Client: The site on this isopropylmalate synthase, from an unclassified Solibacillus, mixes greasy side chains with small hydroxyl groups and lysines. How does an antibody Fv cover the former while finding polar partners for the rest?

The target, possibly one domain of the enzyme, is: MKGLHVMNKLEWFENFQSMDDRALQKFAKKEDLKFSIEEIQQLRLIFQNASLTWLFSGIPAAELKKAESLIGEKRLKKLRKIIGV

The starting Fv is: VH: EVQLLESGGGLVQPGGSLRLSCAASGFTISDFLMSWVRQAPGKGLEWVSSIFMGDGETYYADSVKGRFTISRDNSKNTLYLQMNSLRAEDTAVYYCARHGNYSGDPELSDSVWGQGTTVTVSS VL: QAVLTQPASLSASPGASASLTCTLRSGVSDLKDDVYWYQQKPGSPPQYLLRYKSDSDKQQGSGVPSRFSGSKDASANAGILLISGLQSEDEADYYCMIVLDISQVFGGGTKLTVL

In silico complex, binder last:
Amino acid sequence: MKGLHVMNKLEWFENFQSMDDRALQKFAKKEDLKFSIEEIQQLRLIFQNASLTWLFSGIPAAELKKAESLIGEKRLKKLRKIIGV
Amino acid sequence: EVQLLESGGGLVQPGGSLRLSCAASGFTISDFLMSWVRQAPGKGLEWVSSIFMGDGETYYADSVKGRFTISRDNSKNTLYLQMNSLRAEDTAVYYCARHGNYSGDPELSDSVWGQGTTVTVSS
Amino acid sequence: QAVLTQPASLSASPGASASLTCTLRSGVSDLKDDVYWYQQKPGSPPQYLLRYKSDSDKQQGSGVPSRFSGSKDASANAGILLISGLQSEDEADYYCMIVLDISQVFGGGTKLTVL
């Protein structure tokens, strides 16, 4: 074990589903990824149909395009690397 | 053309080690979930290990945890499986596999398998 | 008891249809996500056929004839691979796979014989 602060992908997925907007914003900032609350709310709408299969198959093309339009290519690339999709 | 080519199989005694390689072409290995899947003689397919796209987190079947290590070298576009403490039940053909994505592009959405490399663990 | 169960063998005539089942064990979960199907001929690696989650969320592998299709039987908690218009080259082993948590789980495979 890498310690009490390391979580597997399933635990990360469940935690993201339960976080409120401010908590998610703080989490992203800890990873050097800055989002406004409005951007967080729009990302939730774009990803509302997310499931664990996205961890295996990645973000579907339609949702990926919407996210890139919202947060830009640079932030999207970093977000994908952090969440493993 | 998307291709996967495994190498590094061979005959090894119990307790020995081998490192398998999987050279990928036609796509960038770090953009996909990559897996090792094995098939014992006359048996079905068994998942061994995966390395995820993005952060490169690794996961293992219980039967190999602590003995096998999956890794990748992005500069060589190559996937590896380090196998230590080998046992007779590890005897199998080992396949490298790319898990298809949801892009809608057939070249990216297809799951792809290599030709396999044979590992025999015997005294 | 296996997590995914496939019948060990199935025989059908040229031109007929074969329905290959892949049953997720009762008590594990409902089969609601992707079911992947692979074909393997003797001496060859597996080849991807298709993925089926629902009629609106599925993908046919490149070069896979349309006579191969996926479906589900919710009452049986099973994925189904349908092969219509059977041809002699369809004689092969067929495997299903699902993702459970972060693991990939394969069925035991079905040997299809075309007589």

Consultant: All structures and binding effects here are computed rather than measured. Numbering is sequential along each chain, not by an antibody scheme. Binder residues carry HC or LC for heavy or light chain, and all others are the target's. At the start, HC Leu33, HC Phe52, HC His99 and LC Val99 surround target Phe56, while HC Tyr102 lies against Thr53, Trp54, Ser57 and Pro60.

Client: Does LC I102V favour binding or disfavour it?

Consultant: Neither, the prediction suggests, so the starting design remains the current lead. In CDR-L3, the isoleucine only grazes target Lys9 and Phe56, and the smaller valine rests against Leu10. One modest hydrophobic contact seems about as useful as another.

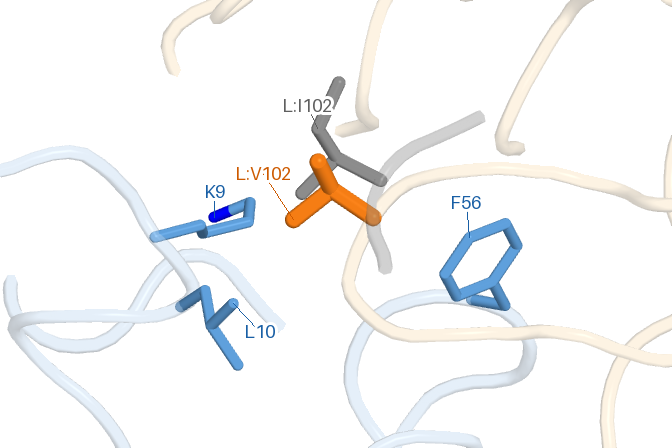
LC I102V is shown with the old side chain in gray, the new one in orange, and target Lys9, Leu10 and Phe56 in blue. These views use one predicted model apiece and draw its polar contacts as dashes; the description keeps to bonds found in a majority of the models.

Client: Does the LC D101E + LC I102L variant bind more tightly than the current lead?

Consultant: Yes, it is predicted to, and both substitutions carry forward. The old CDR-L3 residues hardly reach the target. Now LC Glu101 lies against target Leu10, and LC Leu102 against Lys9 and Leu10. Glutamate's extra methylene and leucine's more distant branch point may supply the reach, though this step cannot divide the credit.

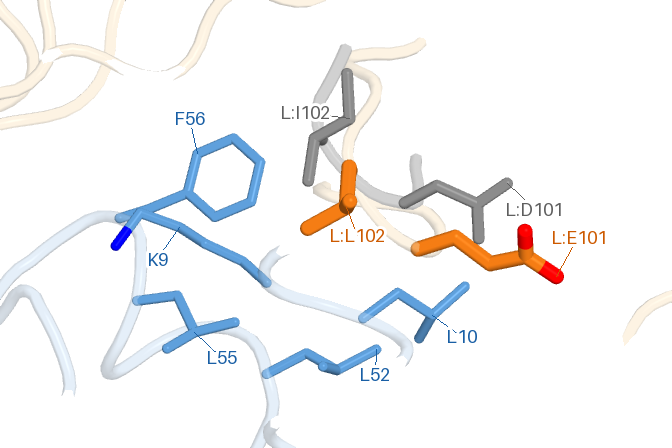
LC D101E + LC I102L is shown with target Lys9, Leu10, Leu52, Leu55 and Phe56.

Client: I'm tempted to drop HC N101T + LC V99K from the panel. Would that mean missing a better binder?

Consultant: No, drop it; predicted binding declines sharply. In the current lead, LC Val99 of CDR-L3 sits against target Thr53 and Phe56, while HC Asn101 of CDR-H3 brushes Ser57. The variant cannot be placed reliably, so its contacts are unknown. Burying lysine's charge in a hydrophobic contact could be costly, but the threonine may share the blame.

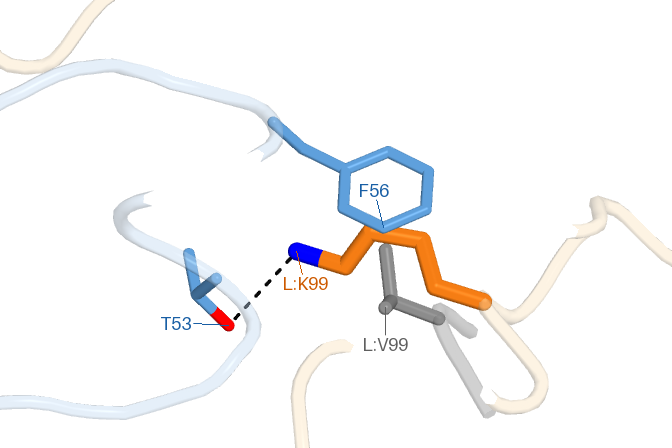
LC V99K is shown with target Thr53 and Phe56.

Client: Is HC L33I + LC D34E favourable for binding or unfavourable?

Consultant: Strongly unfavourable, as modelled. Either residue at HC 33, in CDR-H1, meets target Phe56. In CDR-L1, the aspartate skims Thr53, whereas the glutamate hydrogen-bonds to Thr53 and Ser57 and presses against the latter. But the pose shifts. Although LC Arg51 now reaches Ser57, HC His99 loses its hydrogen bond and packing there, and HC Met53 leaves Val85. The new contacts may displace more valuable ones, with either substitution potentially responsible.

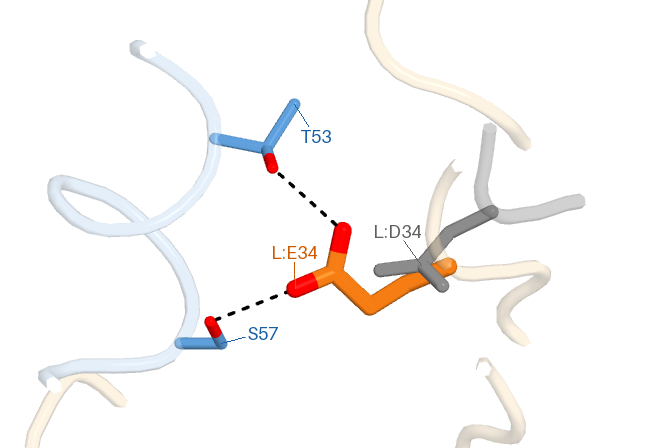
LC D34E is shown with target Thr53 and Ser57.

Client: Does HC N101G give tighter binding than the current lead?

Consultant: No; computed binding is far weaker. Asparagine and glycine both make only glancing contact with target Ser57, yet the pose moves. HC His99 loses its hold on Ser57, and HC Glu57 its hydrogen bond to the Lys9 backbone, while LC Gln104 gains packing against Phe56. I infer that the asparagine helps shape CDR-H3 in a way that flexible glycine cannot.

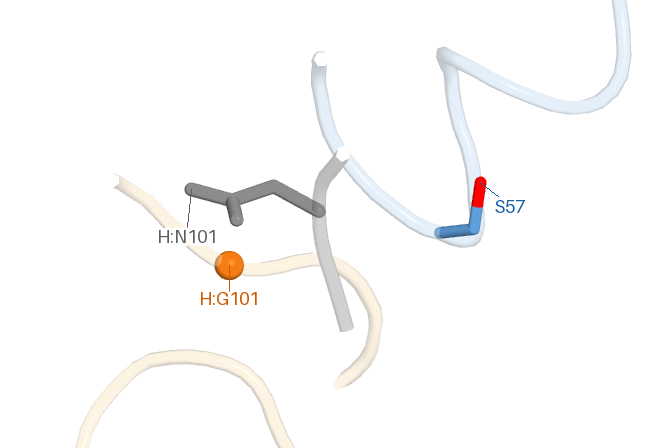
HC N101G is shown with target Ser57, the old binder laid onto the new pose.

Client: Would I miss a better binder by leaving out the HC G104D variant?

Consultant: No, it is predicted to bind about the same, and the current lead stays. Neither residue at this CDR-H3 position keeps a steady contact with the target. Nearby, HC Asn101 settles against Ser57, while HC Tyr102 loses its packing against Thr53 and its backbone hydrogen bond with Ala61. These changes may roughly cancel.

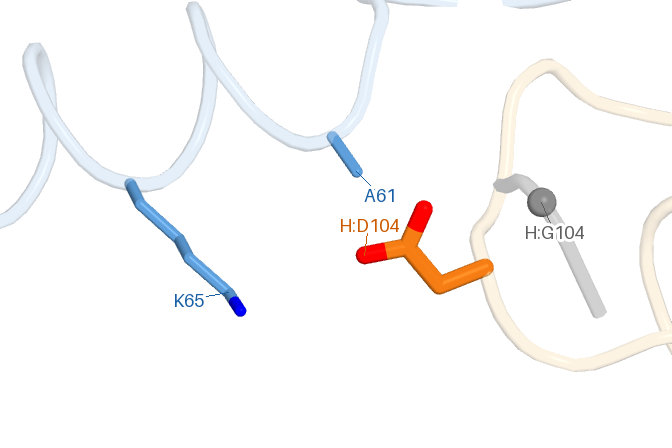
HC G104D is shown with target Ala61 and Lys65.

Client: Does LC V99Y help binding or hinder it?

Consultant: It hinders it, by prediction. Valine touches both target Thr53 and Phe56, but tyrosine keeps only Phe56. LC Leu102 gains contact with Phe56, while LC Asp33 loses its hydrogen bonds to Ser51 and Thr53. The ring is probably too bulky to fit without disturbing its polar neighbours.

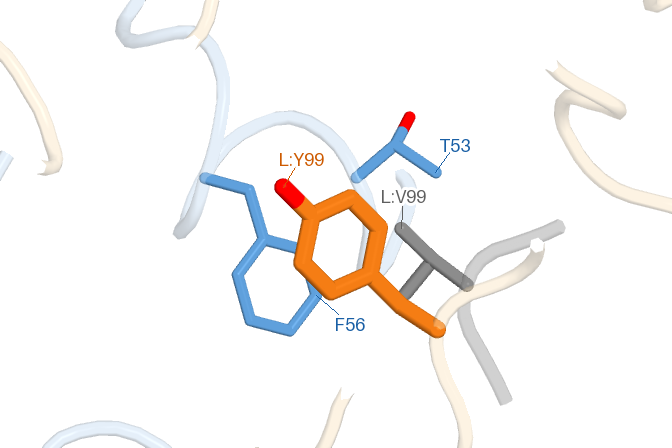
LC V99Y is shown with target Thr53 and Phe56.

Client: Does HC Y102S + LC V99L hold the target more tightly than the current lead?

Consultant: No; binding is expected to be much weaker. HC Tyr102, in CDR-H3, spans target Thr53, Trp54, Ser57 and Pro60, hydrogen-bonds to Thr53, and pairs backbone to backbone with Ser57 and Ala61. Serine keeps the Ser57 and Pro60 contacts and bonds to the Gly58 backbone, but gives up the rest. LC Leu99 touches Thr53 and Phe56 as valine does, and HC Met53 loses Val85. The missing ring is a plausible cause, although this step does not isolate it.

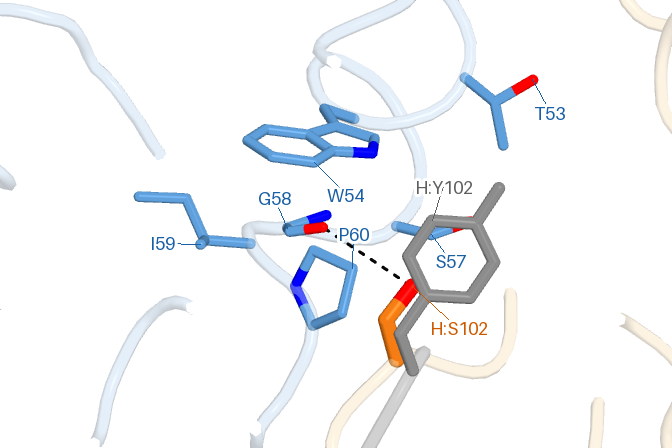
HC Y102S is shown with target Thr53, Trp54, Ser57, Gly58, Ile59 and Pro60.

Client: I'm tempted to drop LC Q104F. Would I be passing over a better binder?

Consultant: Yes, keep it; it is predicted to bind better and becomes the current lead. The CDR-L3 glutamine scarcely meets target Phe56, whereas phenylalanine packs against it. An aromatic ring likely suits that nonpolar surface better than an amide, which needs hydrogen-bond partners.

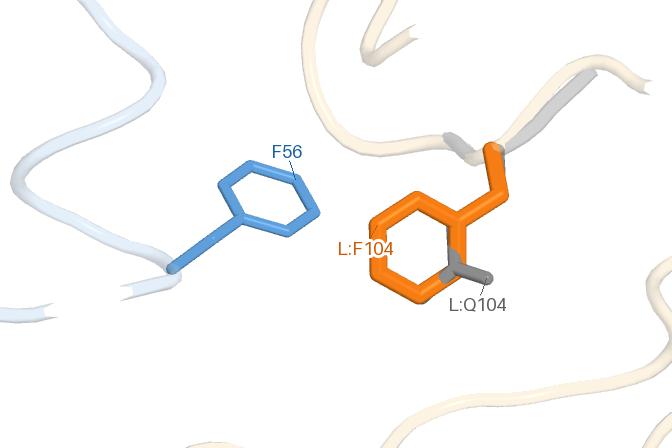
LC Q104F is shown with target Phe56.

Client: Does HC L33Q + HC N101A favour binding or disfavour it?

Consultant: It disfavours it in the prediction. Glutamine keeps leucine's contact with target Phe56, and alanine grazes Ser57 as asparagine does, but HC Tyr102 loses its backbone hydrogen bond with Ala61. A polar amide beside the ring, a less well supported CDR-H3, or both could account for the decline.

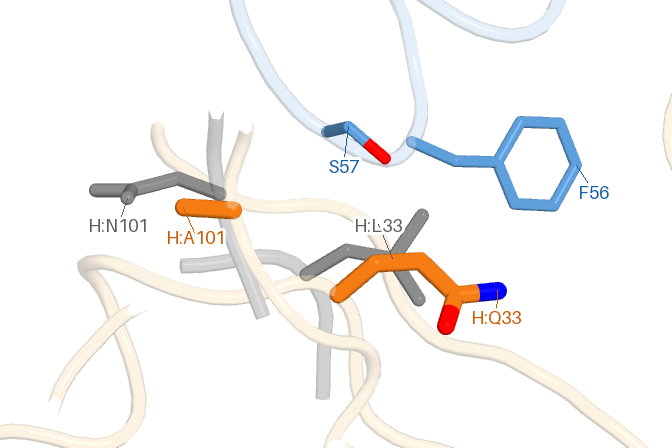
HC L33Q + HC N101A is shown with target Phe56 and Ser57.

Client: Is the HC H99E variant a tighter binder than the current lead?

Consultant: No; modelled binding is far weaker. This CDR-H3 histidine lies against target Phe56 and Ser57 and hydrogen-bonds to the serine. With glutamate, no dependable pose emerges. Histidine offers a flat ring and a polar nitrogen together, whereas a carboxylate presumably packs poorly here and is costly to strip of water.

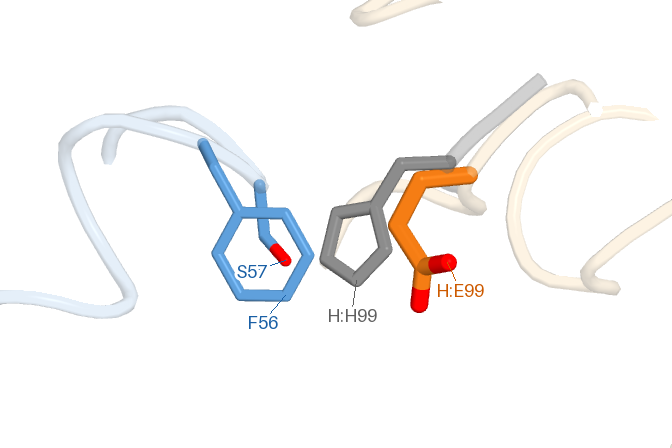
HC H99E is shown with target Phe56 and Ser57.

Client: If I drop LC L102S from the panel, do I lose a better binder?

Consultant: No, drop it; predicted binding falls steeply. In the current lead, the leucine covers target Asn8, Lys9 and Leu10. The serine variant's placement is too uncertain to describe. Since isoleucine and valine are both tolerated in earlier designs, serine is probably too small and polar for this position.

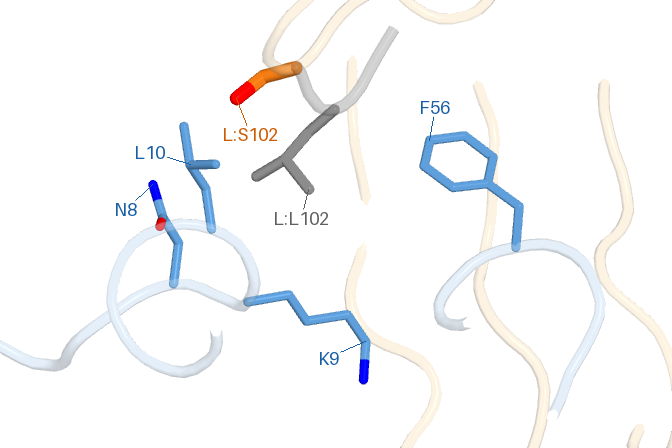
LC L102S is shown with target Asn8, Lys9, Leu10 and Phe56, the variant laid onto the earlier design's pose.

Client: Does HC G100M + HC G104D work for binding or against it?

Consultant: For it, as computed, and both substitutions join the current lead. HC Met100 keeps glycine's backbone hydrogen bond to target Ser57. Where HC Gly104 has no lasting contact, the aspartate rests on Ala61 and forms a salt bridge with Lys65. HC Asn101 gains a hydrogen bond to the Ser57 backbone, although HC His99 loses its packing against Ser57 and LC Asp33 its bond to Thr53.

HC G104D alone makes little difference in an earlier lead, so the charge is not sufficient. Replacing both glycines may steady CDR-H3 and point the aspartate at the lysine, but no step tests the methionine separately.

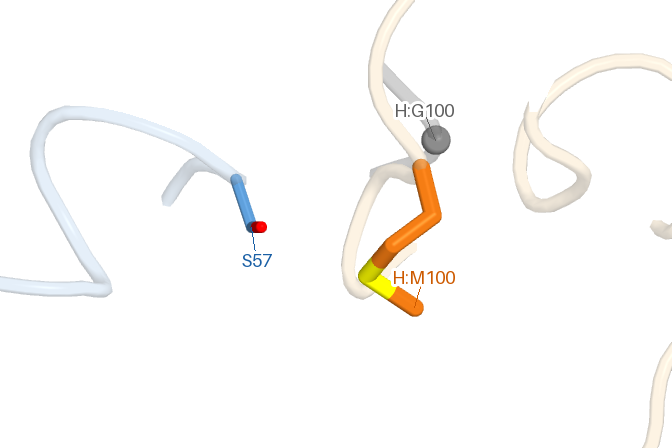
HC G100M is shown with target Ser57.

Client: Does HC H99L + LC F104I bind more tightly than that lead?

Consultant: No; predicted binding is much weaker. LC Ile104 still meets target Phe56, but HC Leu99 retains neither histidine's packing against Phe56 nor its bond to Ser57. Hydrogen bonds also vanish from HC Met100 and HC Asn101 to Ser57, and from HC Tyr102 to Thr53. HC Met100 gains packing against Phe56 and Ser57, and HC Tyr102 against Ile59. That seems a poor exchange for the polar network, though losing the LC ring may also matter.

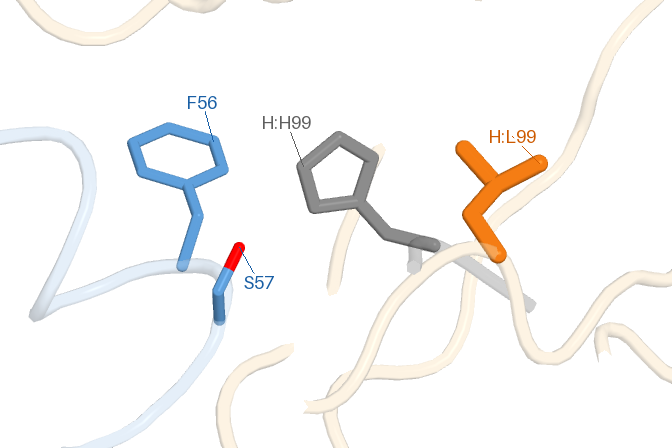
HC H99L is shown with target Phe56 and Ser57.

Client: I'm tempted to leave out HC M53F. Would that mean missing a better binder?

Consultant: No, it is expected to bind about the same, so the methionine stays. In CDR-H2 it touches target Val85, and phenylalanine adds Leu55 and Phe56. The contacts do not explain why the extra packing brings no clear gain.

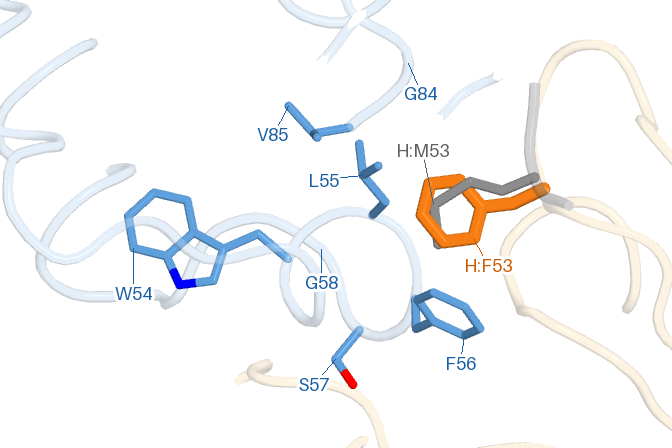
HC M53F is shown with target Trp54, Leu55, Phe56, Ser57, Gly58, Gly84 and Val85.

Client: Which design ranks best overall?

Consultant: The one carrying HC G100M + HC G104D + LC D101E + LC I102L + LC Q104F. It is predicted to bind far better than the start, with a confidently modelled interface.

Its sequence is: VH: EVQLLESGGGLVQPGGSLRLSCAASGFTISDFLMSWVRQAPGKGLEWVSSIFMGDGETYYADSVKGRFTISRDNSKNTLYLQMNSLRAEDTAVYYCARHMNYSDDPELSDSVWGQGTTVTVSS VL: QAVLTQPASLSASPGASASLTCTLRSGVSDLKDDVYWYQQKPGSPPQYLLRYKSDSDKQQGSGVPSRFSGSKDASANAGILLISGLQSEDEADYYCMIVLELSFVFGGGTKLTVL

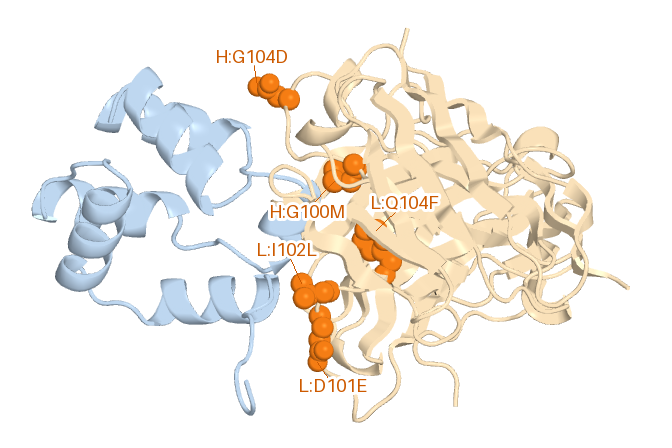
The whole final complex is shown with the target in pale blue, the binder in pale orange, and side chains that differ from the start as orange spheres.

Client: So what does this target want from a binder?

Consultant: The predictions favour a largely nonpolar enclosure for target Phe56, made of HC Leu33, HC Phe52, a compact LC Val99 and an aromatic LC Phe104. Beside it, they favour hydrogen bonds to Ser57 and Thr53 from CDR-H3, where HC His99 and HC Tyr102 each combine a ring with a polar group and HC Asn101 appears to support the loop.

At the edges, they favour LC Leu102 together with LC Glu101 against the target stretch from Asn8 to Leu10, and HC Asp104, accompanied by HC Met100, facing Lys65.

They argue against glutamate at HC 99, glycine at HC 101, a bulky ring at LC 99 and a small polar residue at LC 102. Paired substitutions also cast doubt on a charge at LC 99 and on removing the ring at HC 102. Above all, avoid adding contacts at the expense of the existing hydrogen bonds around target Thr53 and Ser57.